The starting design is a 94-residue helical minibinder set against a bacterial restriction endonuclease type IV Mrr domain-containing protein. Every structure and binding outcome described here is computed rather than measured.

Target sequence: MRPIFTIHAGEYLVATKIEENFPDARVWVPSKDDGIDLLVTNREHSKSISLQVKFSKDYLGNNVKPEIAQGIKSGGWWTFNREKIETSPADYWILVTYSFHSRDFDFIFIKPSELVDLYDSLGNRERINSYIWVTKSAQCWETRGLGKKEQISIANGTYNDPSRSLTSHLNNWSSIHAICPQGS

Starting binder: HDVMTEAIENMLDAFKYVDFDYVNKKRKDIDDEETDSELLLDILASSLRLVGKGASEEDVRKFMSERLGLDDTDKNFLIIFNTTMNSVKKYFAQ

The predicted pose of the binder on its target:
């Protein structure tokens, strides 16, 4: 049975975004969850990209002071198992966060191997708690364990720690464009 | 944007008014990898499926009561239920 809503809402958002921006793309929903939520193909079905979609556990930490929060567009919190990221069969993970103020979403498009490498460089263990912030200046940082000074510098756009940067992954649909170049 | 995207946004907007520490203590079947927002969005999707198969509003209420371990005397239940049913009704009215 393929009812209207065999797709989870986060997968629907990603699928809709892809179809709106890439008319030649076809988005397929696997009938079984083997660690792939969506398959994206070109029109001819000769190229494909598999996706895992993860919505935030929470959106913006309630301990963030208003002066810091005003520089942040959206934020999220994810709990991961490192082994599940490392062994993921998906070509990309998409982390989704929501902005209450803008009433819109941000998408962090990253390979599982790159995500694991980031967490390994930060010293994370098998159970990962990750906070990711999207700034109003379109920067994206992993922020777990940062103090007030770093948080202020993120909010005002002066923070620079490449080991925490996810900015190149923020709203980066280039992998879909590569298989559907007539889009955008 | 379409009615389904609006429904998702409305459900996520309700997130800030729900006491998830309390709700999670009441419900029995907790998946460590399911986020609170994923719980809300699963309730929306499941309710759409039920109504699309002919379920009544009372059937949805029963589903949600079992899923959340709450009933309509609870403010958190009412926020989630009313947000869900408003979206379900709008979706099927289009």
């Amino acid at each position: 049975m393929r009812p209207i809503f065999t797709i989870h809402a986060g997968e629907y958002l990603v699928a809709t975004k892809i179809e709106e921006n890439f008319p030649d793309a076809r988005v397929w929903v696997p009938s079984k969850d083997d660690g792939i939520d969506l398959l994206v193909t070109n029109r001819e079905h000769s190229k494909s990209i598999s996706l895992q979609v993860k919505f935030s556990k929470d959106y913006l930490g309630n301990n963030v002071k208003p002066e810091i929060a005003q520089g942040i567009k959206s934020g999220g919190w994810w709990t991961f198992n490192r082994e599940k990221i490392e062994t993921s069969p998906a070509d990309y993970w998409i982390l989704v966060t929501y902005s209450f103020h803008s009433r819109d979403f941000d998408f962090i498009f990253i390979k599982p191997s790159e995500l694991v490498d980031l967490y390994d460089s930060l010293g994370n263990r098998e159970r990962i708690n990750s906070y990711i912030w999207v700034t109003k200046s379109a920067q994206c940082w992993e922020t777990r364990g940062l103090g007030k000074k770093e948080q202020i510098s993120i909010a005002n756009g002066t923070y620079n720690d490449p080991s925490r940067s996810l900015t190149s992954h923020l709203n980066n649909w280039s992998s879909i464009h590569a298989i559907c170049p007539q889009g955008s | 944007h379409d009615v389904m995207t609006e429904a998702i946004e409305n459900m996520l907007d309700a997130f800030k008014y729900v006491d998830f520490d309390y709700v999670n203590k009441k419900r029995k079947d907790i998946d460590d990898e399911e986020t609170d927002s994923e719980l809300l969005l699963d309730i929306l999707a499941s309710s759409l499926r039920l109504v699309g198969k002919g379920a009544s509003e009372e059937d949805v209420r029963k589903f949600m009561s079992e899923r959340l371990g709450l009933d309509d005397t609870d403010k958190n239940f009412l926020i989630i239920f009313n947000t869900t049913m408003n979206s379900v009704k709008k979706y099927f009215a289009q």

The binder's helix 1 runs from target Ala9, Tyr12 and Leu13 to a patch formed by target Tyr98, Phe100, Arg103 and Phe105. Helix 3 covers target Phe5 and Phe55, and the loop before it reaches target Ser56, Lys57 and Lys84. Each round mutates the baseline, meaning the best binder so far.

## Round 1

Problem: Binder Glu9 lies against target Phe105 and forms a salt bridge with target Arg103, to which binder Asn10 hydrogen-bonds. What does p.Glu9Tyr + p.Asn10Asp do?

Solution: Predicted affinity hardly changes, so the baseline stays. Tyr9 meets target Tyr98, Arg103 and Phe105, while binder Asp10 and Glu6 pair with Arg103, perhaps offsetting the lost bridge.

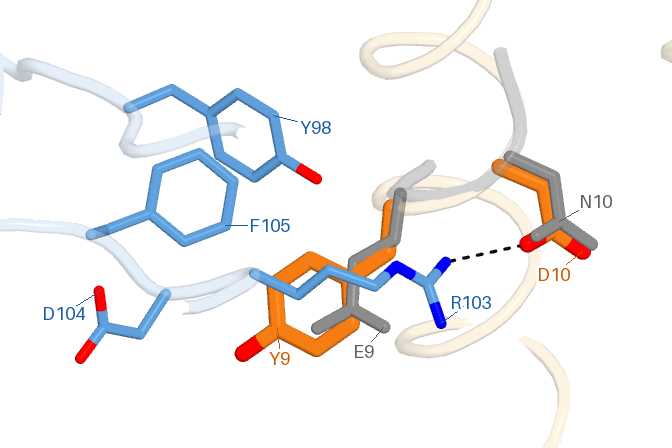
The mutations p.Glu9Tyr + p.Asn10Asp near target Tyr98, Arg103 and Phe105, with old side chains gray, new ones orange and target residues blue. Each close-up shows one of several predicted models, with close polar atoms joined by dashes; the text goes by what most predictions agree on, which may be fewer bonds.

## Round 2

Problem: Binder Leu12 sits among target Tyr59, Tyr98 and Phe105. How does p.Leu12Trp fare?

Solution: It is predicted to weaken binding greatly and is dropped. No reliable pose emerges; the indole may be too bulky for this aromatic site.

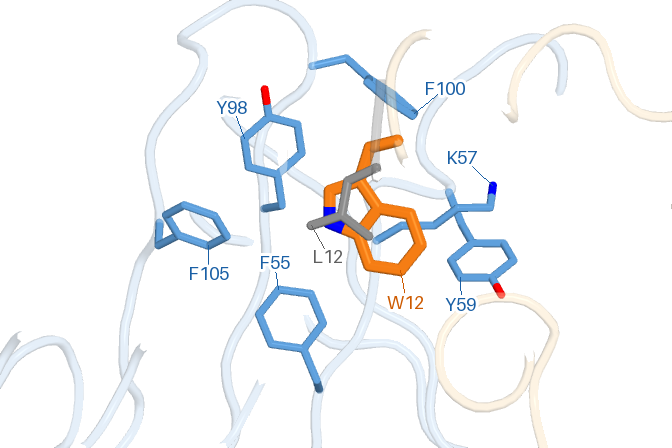
Here p.Leu12Trp appears with target Tyr59, Tyr98 and Phe105.

## Round 3

Problem: Binder Met4 rests on target Tyr12, while Tyr91 in binder helix 5 has no lasting target contact. What follows from p.Met4Trp + p.Tyr91Val?

Solution: Predicted affinity decreases, and both are discarded. The binder cannot be placed with confidence, and neither mutation can be singled out.

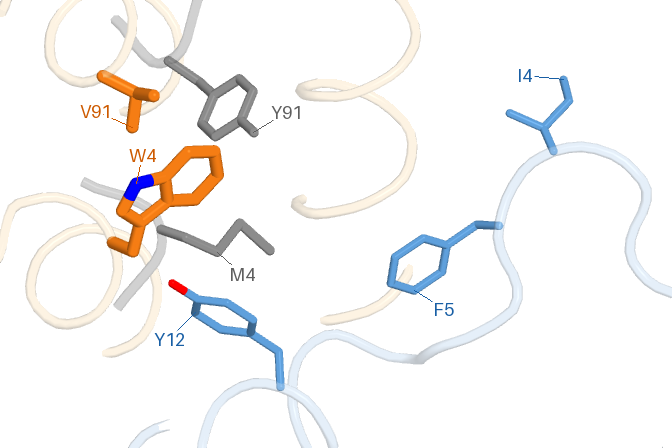
The pair p.Met4Trp + p.Tyr91Val with target Ile4, Phe5 and Tyr12.

## Round 4

Problem: Binder Phe15 grazes target Lys57, Asp58, Tyr59 and Phe100, and Ser37 in binder helix 3 hydrogen-bonds to Tyr59. What about p.Phe15Tyr + p.Ser37Ala?

Solution: Predicted binding is about the same, and neither is kept. Tyr15 stays peripheral, and Ala37 touches target Phe55, possibly compensating for the missing hydrogen bond.

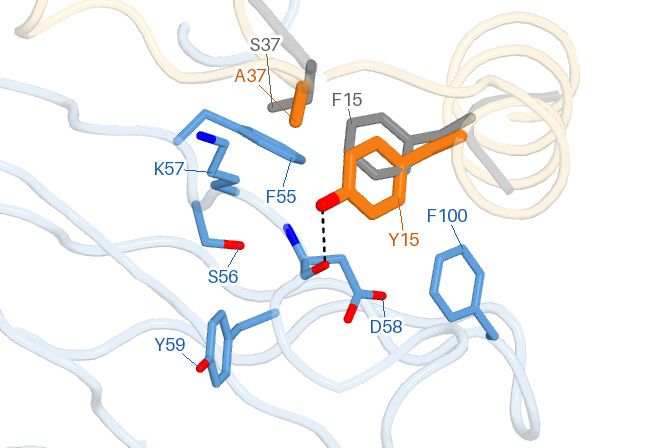
Target Phe55, Tyr59 and Phe100 around p.Phe15Tyr + p.Ser37Ala.

## Round 5

Problem: Ile8 in binder helix 1 nestles against target Ala9 and Leu13. What is the effect of p.Ile8Met?

Solution: Predicted affinity decreases sharply, so Ile8 stays. There is no trustworthy pose to inspect, but long, flexible methionine may fit poorly against this target helix.

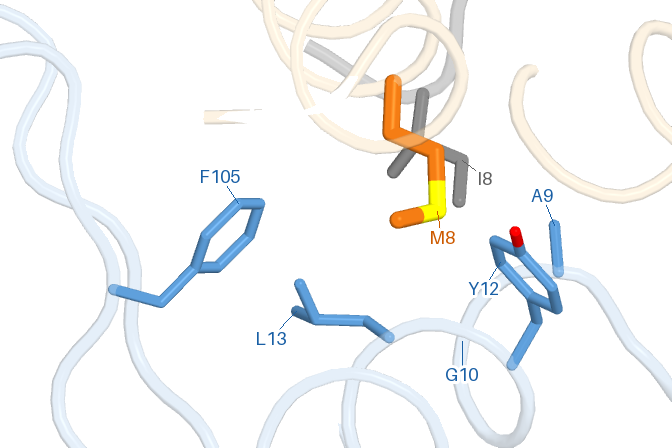
A view of p.Ile8Met with target Ala9, Tyr12 and Leu13.

## Round 6

Problem: Binder Glu9 contacts target Phe105 and pairs with target Arg103. What happens when p.Glu9Lys reverses its charge?

Solution: The mutation is predicted to strengthen binding greatly and enters the baseline. Lys9 lies along target Tyr98, Arg103 and Phe105 and hydrogen-bonds to the Arg103 backbone, while binder Glu6 takes over the salt bridge. Lysine probably suits the site by offering hydrocarbon to the rings and an amine to the backbone.

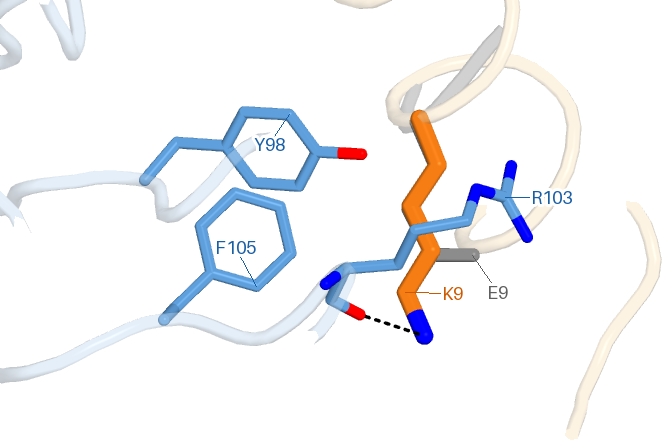
Target Tyr98, Arg103 and Phe105 beside p.Glu9Lys.

## Round 7

Problem: Glu38 in binder helix 3 touches target Phe55 and hydrogen-bonds to its backbone. What comes of p.Glu38Gln?

Solution: Predicted affinity holds roughly level, and Glu38 remains. Gln38 makes no persistent contact, and the bridge from binder Glu33 to target Lys84 disappears, suggesting that these interactions contribute little.

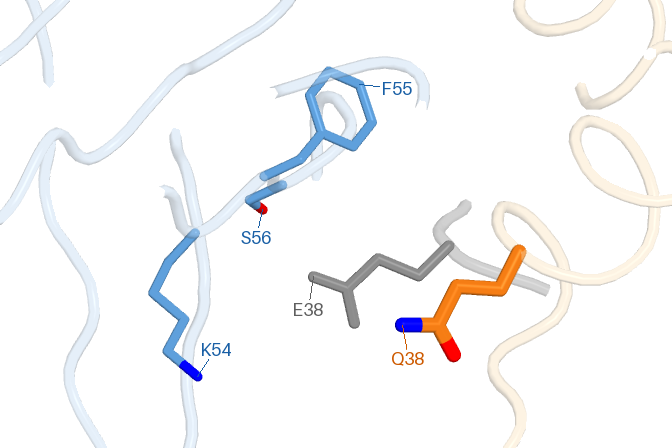
The site of p.Glu38Gln with target Lys54, Phe55 and Ser56.

## Round 8

Problem: Binder loop residue Asp32 has no stable partner on the target. How does p.Asp32Glu compare?

Solution: Predicted binding is essentially unchanged, as is the baseline. Glu32 only brushes target Lys57, probably too lightly to matter.

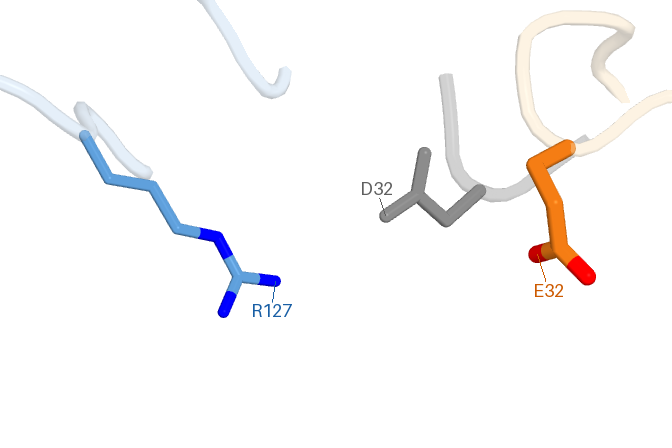
Target Arg127 alongside p.Asp32Glu.

## Round 9

Problem: Binder Lys9 and Asn10 both hydrogen-bond to target Arg103, the lysine to its backbone. What does p.Lys9Gln + p.Asn10Tyr do?

Solution: A large decrease in predicted affinity rules the pair out. Gln9 keeps the backbone bond, but Tyr10 merely skims Arg103, and binder Glu6 loses its salt bridge. A looser hold on that arginine is a plausible cause, though either mutation could be responsible.

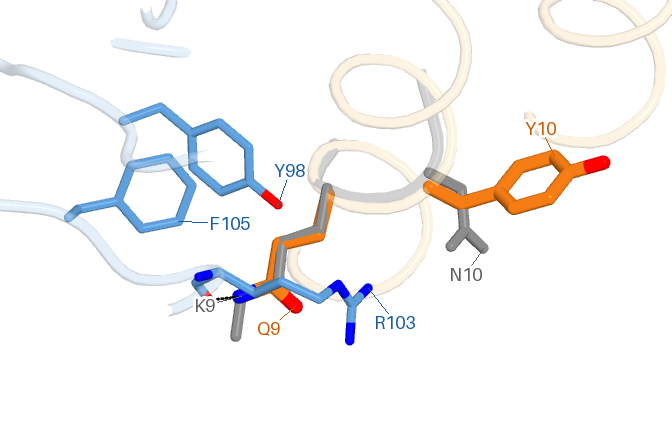
The pair p.Lys9Gln + p.Asn10Tyr with target Tyr98, Arg103 and Phe105.

## Round 10

Problem: Binder Leu12 now contacts target Phe55, Tyr98 and Phe105. How does the isomeric swap p.Leu12Ile fare?

Solution: It is predicted to weaken binding, so leucine stays. Ile12 keeps those partners and adds target Phe100, so the contacts do not explain the loss. Branching next to the backbone may suit helix 1 less well.

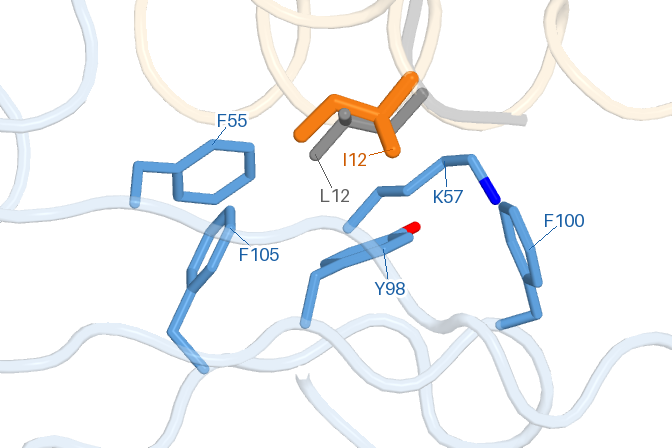
Here p.Leu12Ile appears with target Phe55, Tyr98, Phe100 and Phe105.

## Round 11

Problem: Binder Met4 touches target Tyr12, and binder Lys9 spans target Tyr98, Arg103 and Phe105. What results from p.Met4Leu + p.Lys9Phe?

Solution: Predicted affinity decreases steeply, and the baseline stands. Both new side chains keep the old neighbours, but Phe9 cannot make lysine's hydrogen bond to the Arg103 backbone. That loss may contribute, although an effect of Leu4 cannot be excluded.

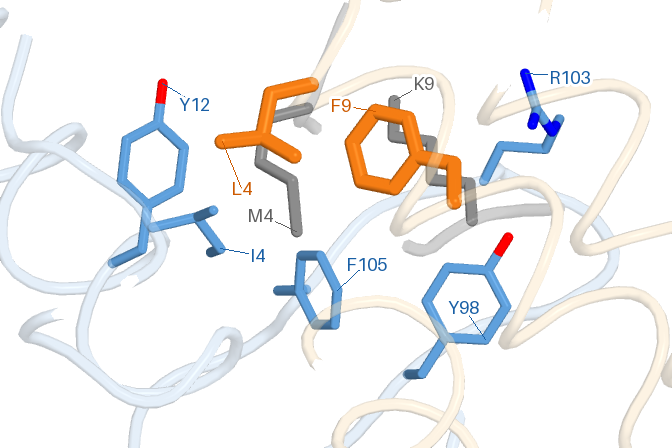
Target Tyr12, Tyr98, Arg103 and Phe105 around p.Met4Leu + p.Lys9Phe.

## Round 12

Problem: Binder Ile8 lies against target Ala9 and Leu13. What happens with p.Ile8Gly?

Solution: This mutation is predicted to weaken binding and is set aside. Gly8 has no lasting contact, although binder Thr5 and Leu41 now reach Leu13. Glycine probably leaves a gap and makes the helix less stable.

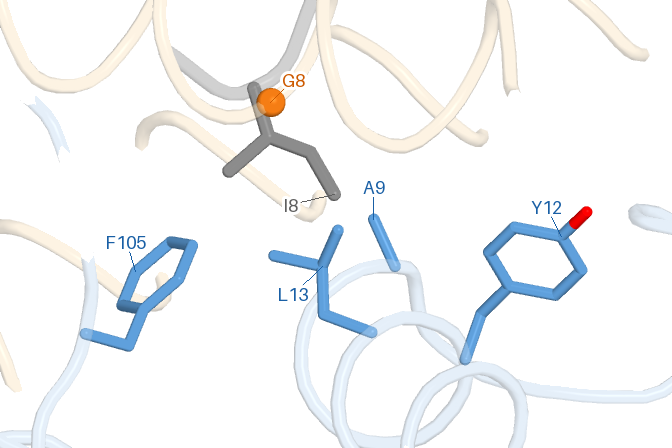
A view of p.Ile8Gly with target Ala9, Leu13 and Phe105.

## Round 13

Problem: With binder Leu12 against target Phe55, Tyr98 and Phe105, what does p.Leu12Val do?

Solution: Predicted affinity decreases, and Leu12 is retained. Val12 touches target Phe55, Lys57 and Tyr98 but loses Phe105. Shorter reach may matter, as may the early branching it shares with isoleucine.

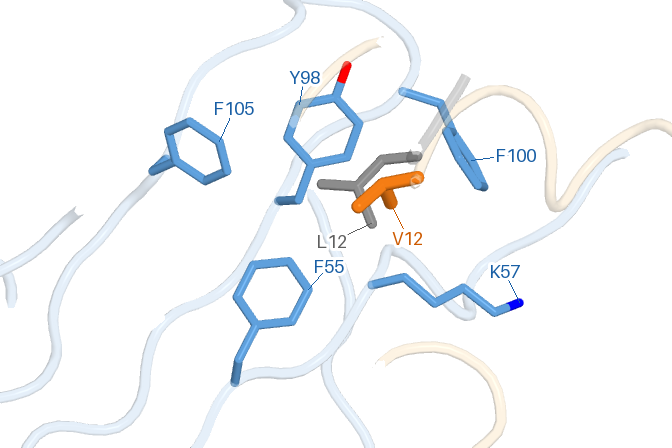
Target Phe55, Lys57, Tyr98 and Phe105 beside p.Leu12Val.

## Round 14

Problem: Binder loop residue Thr35 lightly touches target Phe55. What follows from p.Thr35Ile?

Solution: Binding is predicted to weaken, so Thr35 stays. Ile35 finds no steady partner, the binder shifts, and its Glu33 loses the bridge to target Lys84. The small polar threonine may help position this loop.

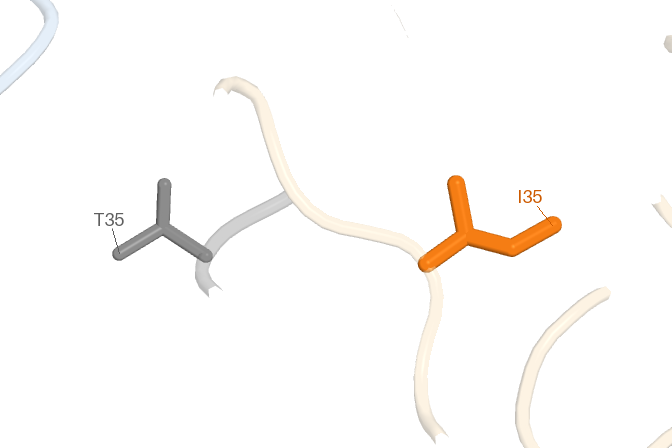
The site of p.Thr35Ile, with the old binder laid onto the new pose.

## Round 15

Problem: Thr5 in binder helix 1 grazes target Tyr12, Leu13 and Phe105, while Ala45 in binder helix 3 just reaches target Ile7. How does p.Thr5Ile + p.Ala45Ser fare?

Solution: Predicted affinity increases, and both join the baseline. Ile5 settles against target Tyr12 and Leu13, while Ser45 meets target His8 and hydrogen-bonds to the target Ala9 backbone. Nonpolar packing, the new bond or both may account for the gain.

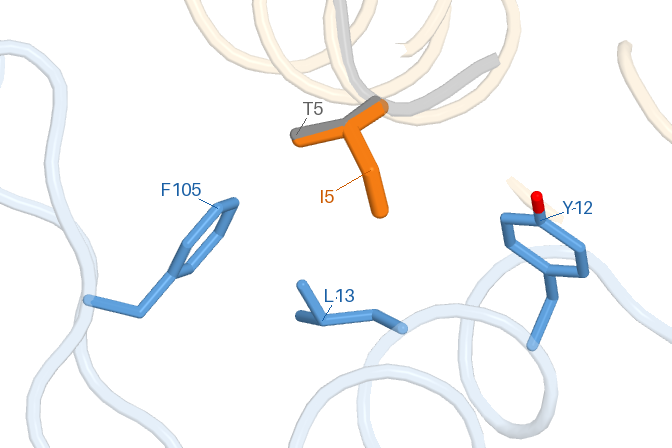
The p.Thr5Ile mutation with target Tyr12, Leu13 and Phe105.

## Round 16

Problem: In this baseline, binder Leu12 rests on target Tyr98 and Phe105. What is the effect of p.Leu12Gln?

Solution: Predicted affinity barely moves, and leucine is kept. Gln12 contacts the same rings, and binder Ile8 also reaches Phe105. Like leucine, glutamine is medium-sized and unbranched near the backbone, so shape may matter more here than hydrophobicity.

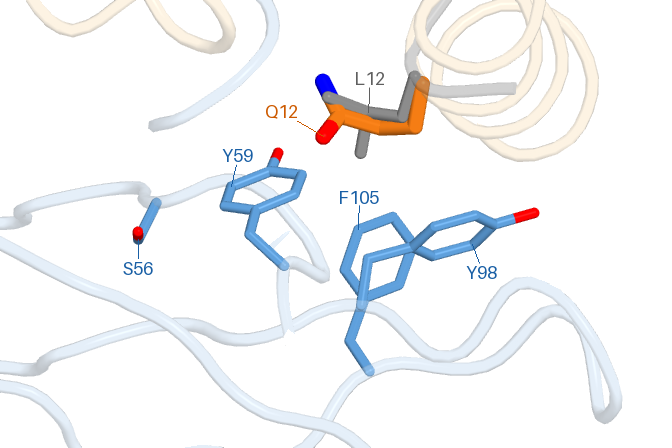
Target Tyr59, Tyr98 and Phe105 around p.Leu12Gln.

## Round 17

Problem: Binder Phe15 now lies against target Lys57 and Phe100, while Phe92 in binder helix 5 lacks a steady target contact. What does p.Phe15Gln + p.Phe92His do?

Solution: The pair is predicted to strengthen binding and is carried forward. Gln15 keeps both neighbours, and His92 meets target Phe5. A polar residue may sit better beside Lys57, or the helix 5 contact may help; the effects cannot be separated.

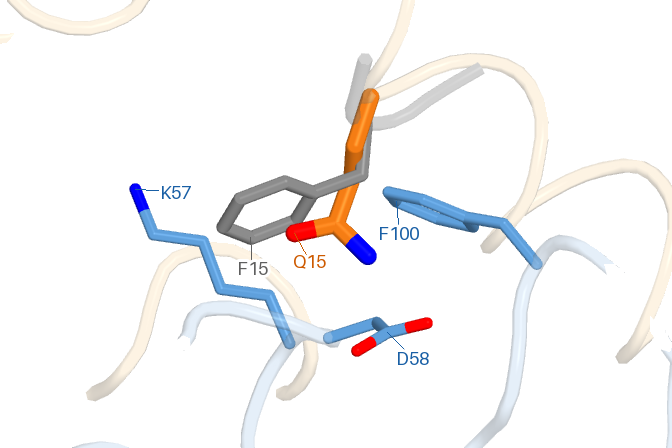
The p.Phe15Gln mutation with target Lys57, Asp58 and Phe100.

## What this target wants

The best design overall carries p.Thr5Ile + p.Glu9Lys + p.Phe15Gln + p.Ala45Ser + p.Phe92His. Its predicted affinity is far above that of the start, and its interface is modelled with confidence.

Final binder: HDVMIEAIKNMLDAQKYVDFDYVNKKRKDIDDEETDSELLLDILSSSLRLVGKGASEEDVRKFMSERLGLDDTDKNFLIIFNTTMNSVKKYHAQ

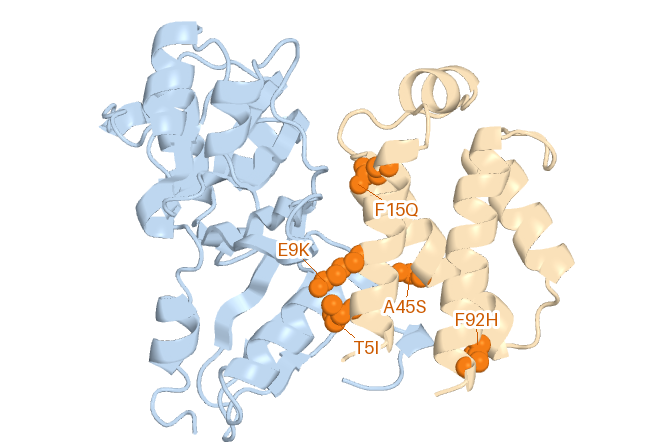
The whole final complex, with the target pale blue, the binder pale orange and side chains that differ from the start as orange spheres.

Binder helix 1 carries much of the interface. The predictions most clearly favor lysine at position 9, lying across target Tyr98 and Phe105 and bonding to the target Arg103 backbone, while binder Glu6, Asn10 and Asp13 engage that arginine. They also favor isoleucine at position 8 and a medium side chain without early branching, leucine or glutamine, at position 12.

Around this core, they favor binder Ile5 together with Ser45, supplying nonpolar packing and a backbone hydrogen bond, and Gln15 together with His92. Neither pair is tested apart. Binder Leu41 and Leu48 cover target Phe55 and Phe5 respectively, but are never varied.

The predictions argue against methionine or glycine at binder position 8, tryptophan, isoleucine or valine at 12, and isoleucine in place of Thr35. Replacing binder Met4 or Lys9 calls for caution, though that evidence comes from double mutations. The conservative changes at binder positions 32 and 38 make little predicted difference.